# Fitting an antibody to a Nudix hydrolase domain-containing protein

An arginine stands among acidic loop residues at the site studied here, on a Nudix hydrolase domain-containing protein from a Patescibacteria bacterium. The binder is an antibody Fv. All structures and outcomes below are computed predictions, not measurements.

Target: MHNNFYASGFLYHPPSQQILLQQKVSIDNMSSEWLLFGGVYQEKEDPEELFRNLVLDLLDMEIREVLPVYSYLNENSDEFQYIVYSQLGELRNFSSKNGQTFGWFTFKEVLKLKVTEQTKHDIVVGQRVIEAAMRKSLGEHTFQ

Starting design: VH: QVQLQQPGTDLVKPGASVKLSCKASGYKSTDFFLHWVKQRPGQGLEWIGNIRRDNGNTNQNEKFKNKATLTVDKSSSTAYMHLSSLTSEDSAVYYCAITRFPYTYWGQGTTLTVSS VL: DIVMTQSQKFMSTSVGDRVSVTCKASQNIGNNVAWYQQKPGQSPKALIYSAHKRASGVPDRFTGSGSGTDFTLTISDVQSEDLTEYFCEQYDNYVMTFGGGTKLEIK

Backbone model:
Amino acid sequence: MHNNFYASGFLYHPPSQQILLQQKVSIDNMSSEWLLFGGVYQEKEDPEELFRNLVLDLLDMEIREVLPVYSYLNENSDEFQYIVYSQLGELRNFSSKNGQTFGWFTFKEVLKLKVTEQTKHDIVVGQRVIEAAMRKSLGEHTFQ
Amino acid sequence: QVQLQQPGTDLVKPGASVKLSCKASGYKSTDFFLHWVKQRPGQGLEWIGNIRRDNGNTNQNEKFKNKATLTVDKSSSTAYMHLSSLTSEDSAVYYCAITRFPYTYWGQGTTLTVSS
Amino acid sequence: DIVMTQSQKFMSTSVGDRVSVTCKASQNIGNNVAWYQQKPGQSPKALIYSAHKRASGVPDRFTGSGSGTDFTLTISDVQSEDLTEYFCEQYDNYVMTFGGGTKLEIK
């Protein structure tokens, strides 16, 4: 009955083309990996609401619209993975919370960060989805 | 079914202060932010700020930083906006609102008149 | 700061007409736009969210279009109760920023 889902995502700042990621701060190891905002989704809670709650808890900020990137079955964990994003129209600085710190990075800068291969792939797909959406918006504006 | 109750009118003198209230009911545990919006007669809507109801943390429009102070009383489910050093520019309808995407629930507004 | 501009404060129309209210954002905000109707003495009522999607209970004659910086609310087959004021709102930075409003008046 209960399917475990994992939902994770990032915030995107369109004017600078940057995304917000988190990193768990370690006194012993400053090279901790950068991560999406993620959590286990259980029962009938939807992935968008989970992501809103994660952002609220970590950033003390209300987000409204959550946009899909893609989803896949992680056969190692037997969980569906939902990747989402939300826009933020300002580059806010976020204070460290619960041993986590936050940073804004361009998609190019992400290639140089310490991230898992899966996280890198999720961000690359996110970039493609965002760029496709932006291209459609510019095309509609130009022809109309 | 979020419902927001605001007093209908308030009449105050220039230089005074006033504390406007917004009592909320019917909201989910995830409806944390309450917004305040100003509307002067014949003019548009202007966001003043919001407050997170469970911890009192605020975000405010810089324009109102020295005019408005937002608080919440969790025991009564009532949000407050304190307006100081009132002038005729503060005469307006003041709305409270709660967002639950995709919806926004509005109070009926309090009409504040600043007159000598 | 994100600024929302409704360049026409007043527009004249007739019952049965088709009218379009425009709104321009000072930066690309994707689809993070809502439209509100406000009748005299009433609080705002949501019509459109996410630039294109109708709020619950809103008649089909209200449609939203646009993305990025240029947004339009279109009212087809204008009814007498539609002759009131309309505001756009951006929520791309998770605060509320409103356009100055456009009042529809009878021609």
């Amino acid at each position: 009955m209960h399917n475990n889902f994992y939902a994770s995502g990032f915030l995107y700042h369109p004017p600078s083309q940057q995304i917000l990621l988190q990193q768990k701060v370690s006194i012993d190891n400053m090279s901790s990996e950068w991560l999406l905002f993620g959590g286990v989704y259980q029962e009938k809670e939807d992935p968008e609401e989970l992501f809103r709650n994660l952002v609220l808890d970590l950033l003390d900020m209300e987000i409204r619209e959550v946009l899909p990137v893609y989803s896949y079955l992680n056969e190692n964990s037997d969980e569906f993975q939902y990747i989402v994003y939300s826009q933020l129209g300002e580059l806010r600085n976020f204070s460290s919370k619960n041993g986590q710190t936050f940073g804004w990075f361009t998609f190019k800068e992400v290639l140089k960060l310490k991230v898992t291969e899966q996280t890198k792939h999720d961000i690359v797909v996110g970039q493609r989805v965002i760029e496709a959406a932006m291209r459609k918006s510019l095309g509609e504006h130009t022809f109309q | 079914q979020v419902q927001l109750q605001q007093p209908g009118t308030d009449l105050v003198k220039p230089g005074a202060s006033v504390k406007l209230s917004c009592k909320a009911s019917g909201y989910k545990s995830t409806d944390f932010f309450l917004h305040w919006v100003k509307q002067r007669p014949g003019q548009g809507l202007e966001w003043i700020g919001n407050i997170r109801r469970d911890n009192g943390n605020t975000n405010q429009n810089e324009k109102f930083k020295n005019k408005a102070t937002l608080t919440v009383d969790k025991s009564s489910s009532t949000a407050y906006m304190h307006l100081s050093s009132l002038t005729s520019e503060d005469s307006a309808v003041y709305y409270c609102a709660i967002t639950r995407f995709p919806y926004t629930y509005w109070g009926q507004g309090t009409t504040l008149t600043v007159s000598s | 700061d994100i600024v929302m501009t409704q360049s026409q404060k007043f527009m004249s129309t007739s019952v049965g007409d088709r009218v379009s209210v425009t709104c321009k954002a000072s930066q690309n905000i994707g689809n993070n736009v809502a439209w509100y109707q406000q009748k005299p003495g009433q609080s705002p009522k949501a019509l459109i969210y996410s630039a294109h999607k109708r709020a619950s209970g809103v008649p089909d004659r209200f449609t939203g279009s646009g993305s990025g910086t240029d947004f339009t609310l279109t009212i087809s087959d204008v009814q007498s109760e539609d002759l009131t004021e309309y505001f756009c709102e951006q929520y791309d930075n998770y605060v509320m920023t409103f356009g100055g409003g456009t009042k529809l008046e009878i021609k």

H: and L: mark the binder's heavy and light chains, each numbered sequentially; unprefixed residues belong to the target. The starting design is the current lead until a variant beats it.

## Round 1: H:F101V/L:I29H

Does this pair tend to improve or spoil binding?

Prediction: Seemingly neither, so the current lead stays. H:Val101 keeps the phenylalanine's contact with Arg64 but loses Glu65, while L:His29 reaches Gly89. Elsewhere, a new salt bridge to Glu49 may offset lost hydrogen bonds.

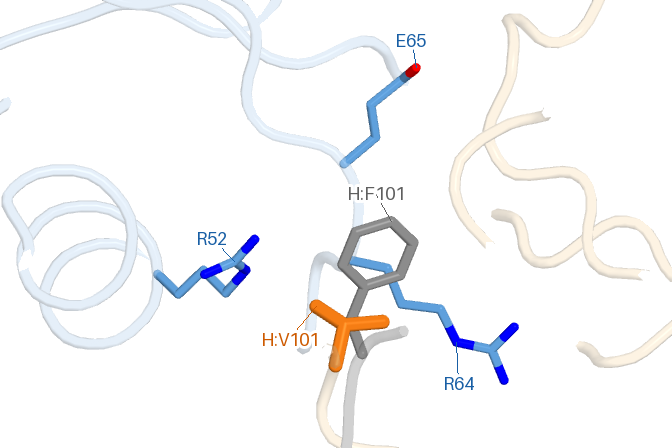
H:F101V near Arg52, Arg64 and Glu65, with the old side chain gray, the new orange and target residues blue. Only one of the repeated predictions is pictured each time, with dashes for its possible hydrogen bonds; the description keeps to bonds found in a majority of the models.

## Round 2: H:T30S/H:F101T

Would you call the result a stronger or weaker binder?

Prediction: Much weaker, with no reliable pose. H:Thr30 only grazes the target, whereas H:Phe101 lies against Arg64 and Glu65. Small, polar threonine may replace that ring poorly, though either mutation could be responsible.

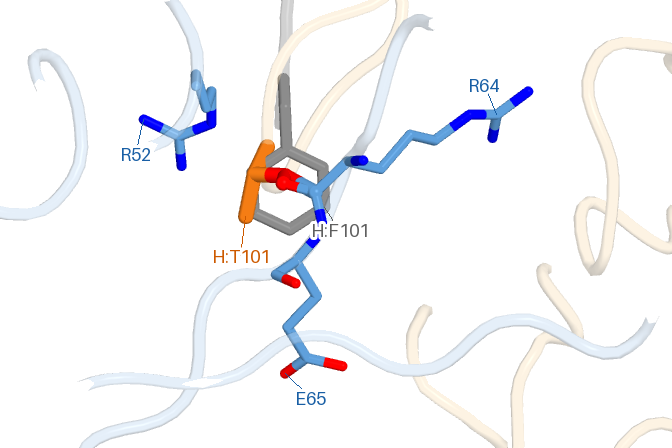
H:F101T near Arg52, Arg64 and Glu65.

## Round 3: H:N59E/L:E89W

Would binding suffer with these mutations?

Prediction: Yes, severely, and the binder's placement becomes uncertain. H:Asn59 merely brushes Arg92, but L:Glu89 forms a salt bridge with Arg64. Bulky, neutral tryptophan cannot pair charges, making it the likelier cause.

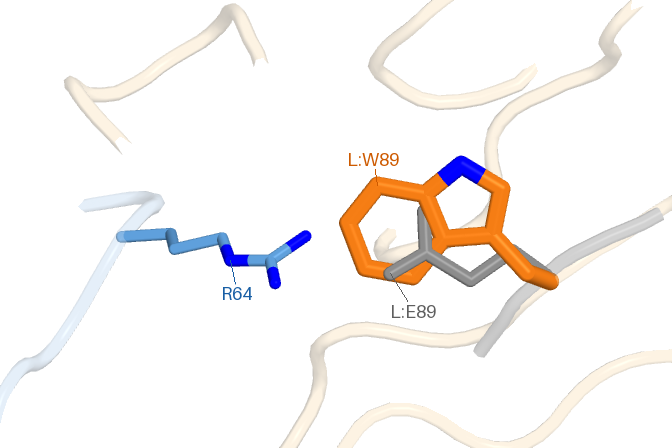
L:E89W beside Arg64, with the variant overlaid on the earlier pose.

## Round 4: L:G30D/L:N93F

Is binding better after this pair, or not?

Prediction: Not. It is far worse. In the current lead, L:Gly30 skims Gln87 and L:Asn93 rests against Gly89 and Glu90. The variant has no dependable pose to show whether added charge or added bulk is to blame.

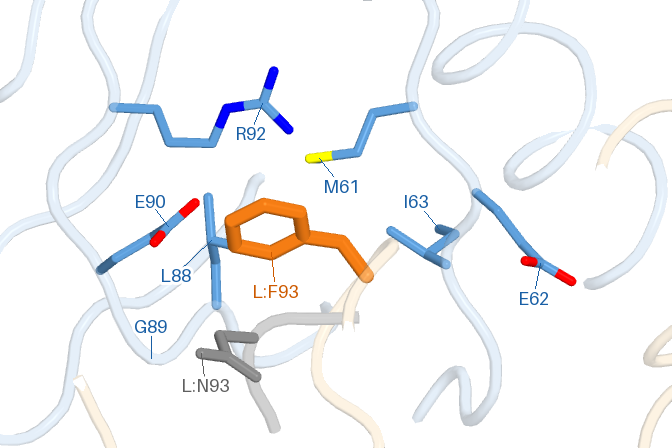
L:N93F overlaid on the earlier pose, near Glu62, Gly89, Glu90 and Arg92.

## Round 5: L:G30V

True or false: this variant binds less well than the current lead?

Prediction: False; it binds better, and L:G30V is carried forward. Where glycine hardly reaches Gln87, valine nestles against Pro14, Gln87 and Leu88, plausibly burying nonpolar surface. The pose shifts: L:Asn31 and L:Asn32 gain hydrogen bonds to Glu65 and the Gln87 backbone, while the heavy chain loses those to Leu56 and Asp60.

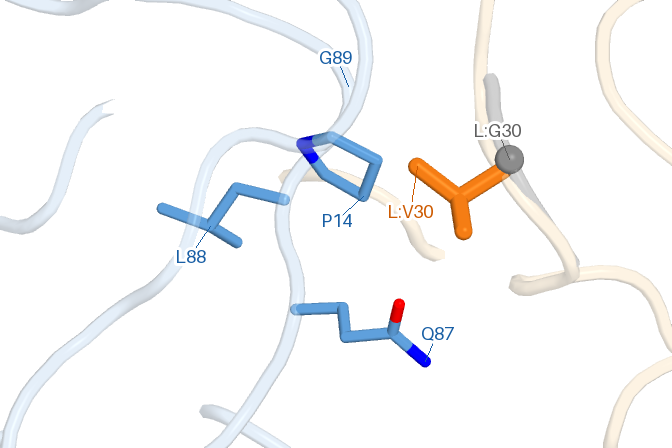
L:G30V near Pro14, Gln87, Leu88 and Gly89, with the old binder overlaid on the new pose.

## Round 6: L:N93S

Would this mutation likely compromise the binder's hold?

Prediction: Unlikely; the hold probably stays the same, and serine is not adopted. In the shifted pose, both small polar side chains only skim the target near Arg92. H:Thr99 loses its hydrogen bond to Glu62 without evident cost.

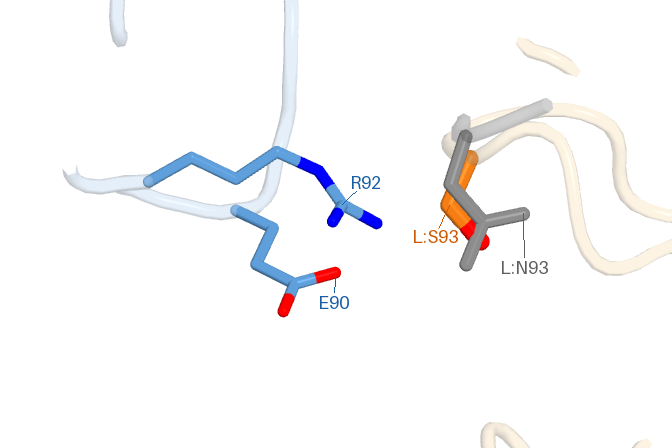
L:N93S near Glu90 and Arg92.

## Round 7: H:T99V

Does valine here tend to improve or spoil binding?

Prediction: It tends to spoil it. Valine matches threonine's shape and still meets Arg64, but lacks the hydroxyl that bonds to Glu62. Contacts with Glu65 and Gln87 also lapse. Given round 6, the cost may reflect lost polarity among charged neighbors more than one particular bond.

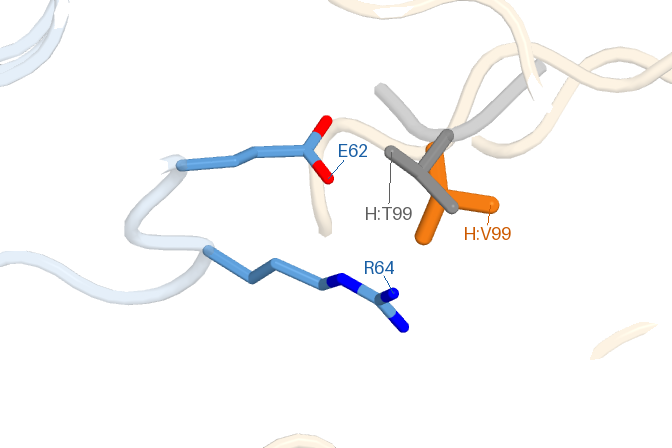
H:T99V beside Glu62 and Arg64.

## Round 8: L:V30S

Would serine make a stronger or weaker binder?

Prediction: Much weaker. Serine gives up valine's packing against Pro14, Gln87 and Leu88, keeping only a glancing touch on Gln87. The pose shifts and round 5's hydrogen-bond changes reverse, suggesting that nonpolar bulk here anchors the light chain.

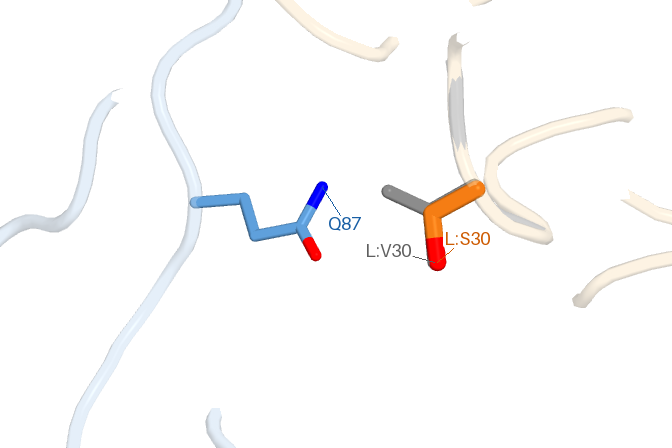
L:V30S near Gln87, with the old binder overlaid on the new pose.

## Round 9: L:Y94P

If proline replaced this tyrosine, would binding suffer?

Prediction: No, it would improve, and L:Y94P joins the current lead. Tyrosine by now only grazes Glu62 and Arg92, and proline grazes Met61 and Arg92. These contacts do not explain the gain; proline may stiffen the loop in a useful shape.

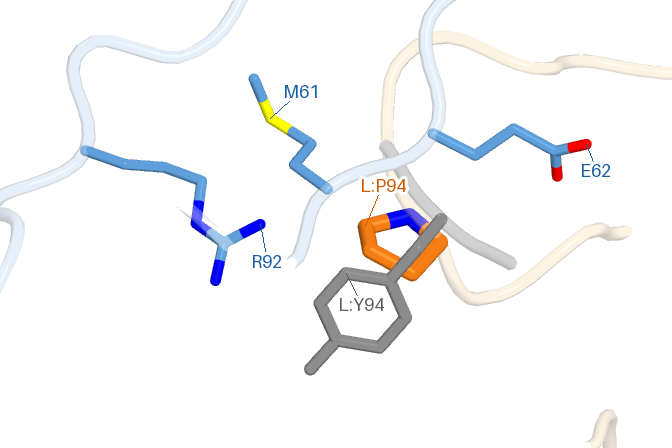
L:Y94P near Met61, Glu62 and Arg92.

## Round 10: H:T99V

With L:Pro94 in place, is binding better after H:T99V?

Prediction: No, it is far worse. Valine again keeps Arg64 and loses the bond to Glu62, while packing on Glu65 and Gln87 fades elsewhere. H:Arg100 also approaches Arg52, and repulsion between them may deepen the loss.

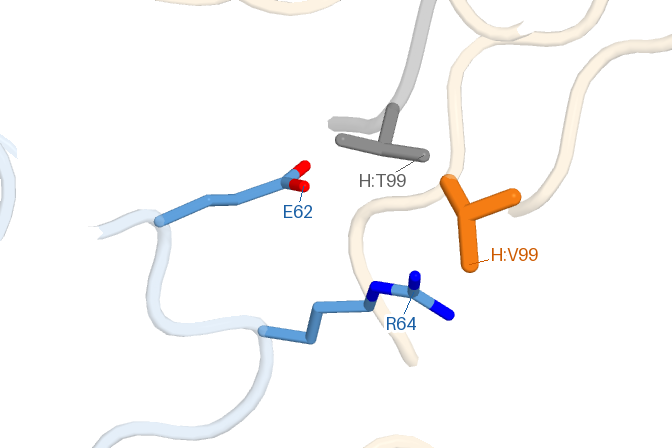
H:T99V beside Glu62 and Arg64.

## Round 11: H:T104I/L:E89Y

True or false: this pair leaves binding weaker than the current lead's?

Prediction: True, it binds less well. H:Ile104 loses threonine's faint contact with Arg64, and L:Tyr89 trades the salt bridge for a light touch. Losing the charge pair probably matters more, though neither mutation is tested alone.

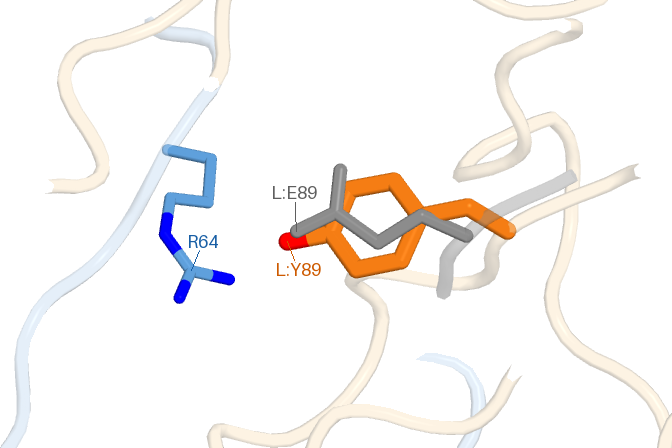
L:E89Y beside Arg64.

## Round 12: L:Q27P

Is proline here likely to compromise the hold?

Prediction: Yes, it likely is. Glutamine's slight contact with Glu90 disappears, as does the salt bridge from H:Lys28 to Glu49. So little changes locally that an effect on loop shape seems plausible.

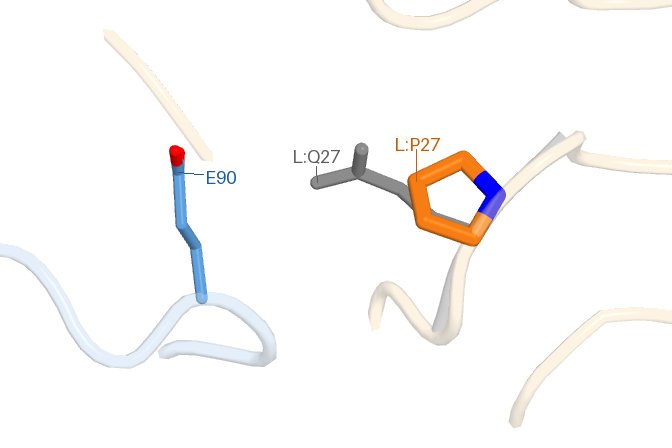
L:Q27P near Glu90.

## Round 13: H:K28T/H:T99V

Do these mutations together improve or spoil binding?

Prediction: They spoil it badly. H:Thr28 cannot keep lysine's salt bridge to Glu49, and H:Val99 cannot bond to Glu62. The pose shifts, again bringing H:Arg100 near the like-charged Arg52. H:T99V alone is already very costly, so the share of H:K28T is unclear.

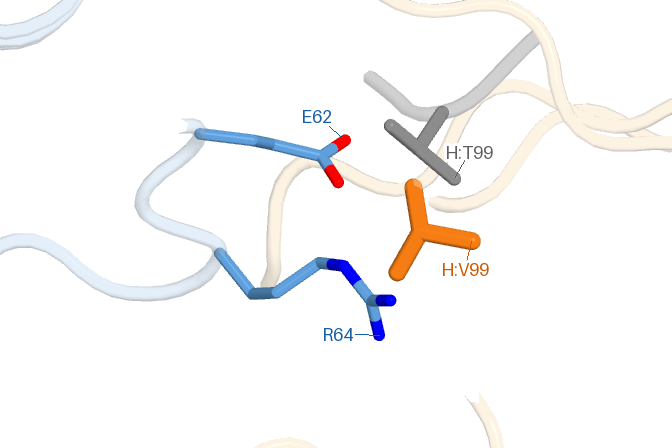
H:T99V beside Glu62 and Arg64.

## Round 14: H:F101R/L:M96N

Would you expect a stronger or weaker binder?

Prediction: Far weaker. H:Arg101 pairs with Glu49, abandoning the ring's place against Arg64 and Glu65, and L:Asn96 loses methionine's slight touch on Arg64. The new salt bridge apparently cannot repay the combined losses.

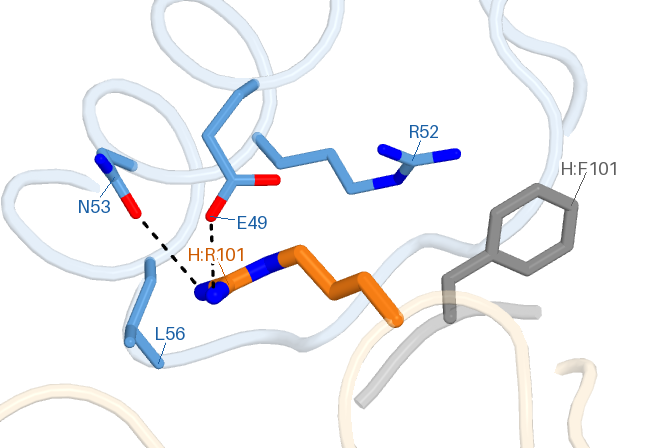
H:F101R near Glu49, Arg52, Asn53 and Leu56, with the old binder overlaid on the new pose.

## Round 15: H:D31N/H:R52K

Would binding suffer if both mutations were made?

Prediction: No, it would improve, and both are kept. H:Asp31 has no lasting contact, whereas H:Asn31 lies against Leu56 and hydrogen-bonds to Asp57, perhaps because a neutral amide escapes repulsion. H:Lys52 retains arginine's Leu56 packing and Asp60 salt bridge, adding a hydrogen bond to the Leu56 backbone. Either mutation may supply the gain, which comes despite H:Lys28 losing its salt bridge and H:Thr99 its bond to Glu62.

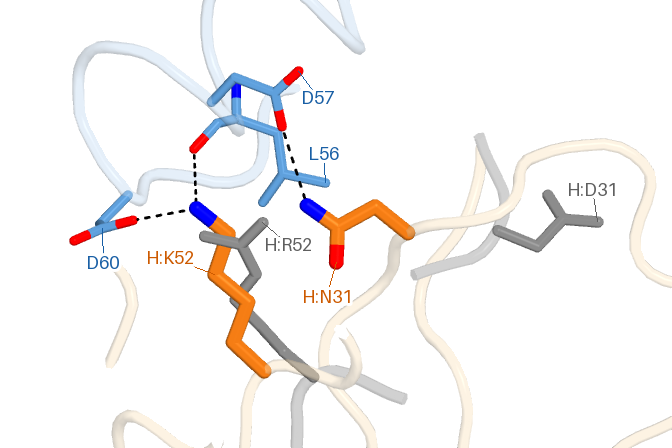
H:D31N/H:R52K near Leu56, Asp57 and Asp60.

## What this target wants

The best design carries H:D31N/H:R52K/L:G30V/L:Y94P. It is predicted to bind far better than the start, with a confidently modelled interface.

Final design: VH: QVQLQQPGTDLVKPGASVKLSCKASGYKSTNFFLHWVKQRPGQGLEWIGNIKRDNGNTNQNEKFKNKATLTVDKSSSTAYMHLSSLTSEDSAVYYCAITRFPYTYWGQGTTLTVSS VL: DIVMTQSQKFMSTSVGDRVSVTCKASQNIVNNVAWYQQKPGQSPKALIYSAHKRASGVPDRFTGSGSGTDFTLTISDVQSEDLTEYFCEQYDNPVMTFGGGTKLEIK

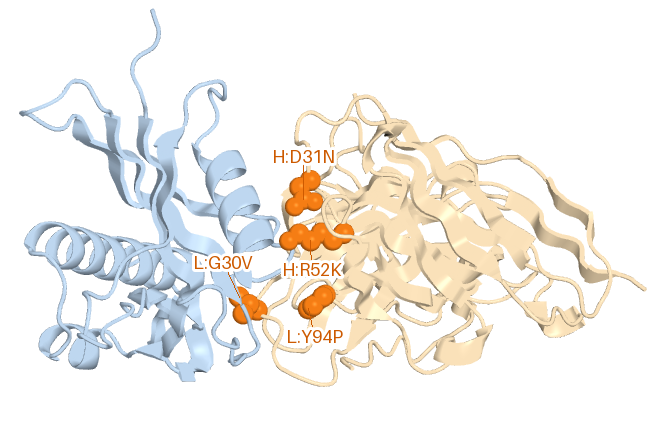
The final complex, target pale blue and binder pale orange, with mutated side chains as orange spheres.

The predictions favor surrounding Arg64 with an acidic partner at L:Glu89, packing surfaces at H:Phe101 and L:Tyr91, and a small hydroxyl-bearing residue at H:Thr99. Nearby, H:His35 hydrogen-bonds to Glu62, while L:Asn31, L:Ser50 and L:Lys53 meet Glu65.

On one flank, they favor nonpolar L:Val30 against Pro14 and Gln87. On the other, neutral H:Asn31 and positive H:Lys52, tested only together, suit Leu56, Asp57 and Asp60. L:Pro94 helps near Arg92, possibly through rigidity.

They argue against valine in place of H:Thr99, serine in place of L:Val30 and proline in place of L:Gln27. Less certainly, since the evidence comes from paired mutations, they also disfavor aromatic replacements for L:Glu89 and polar or charged replacements for H:Phe101.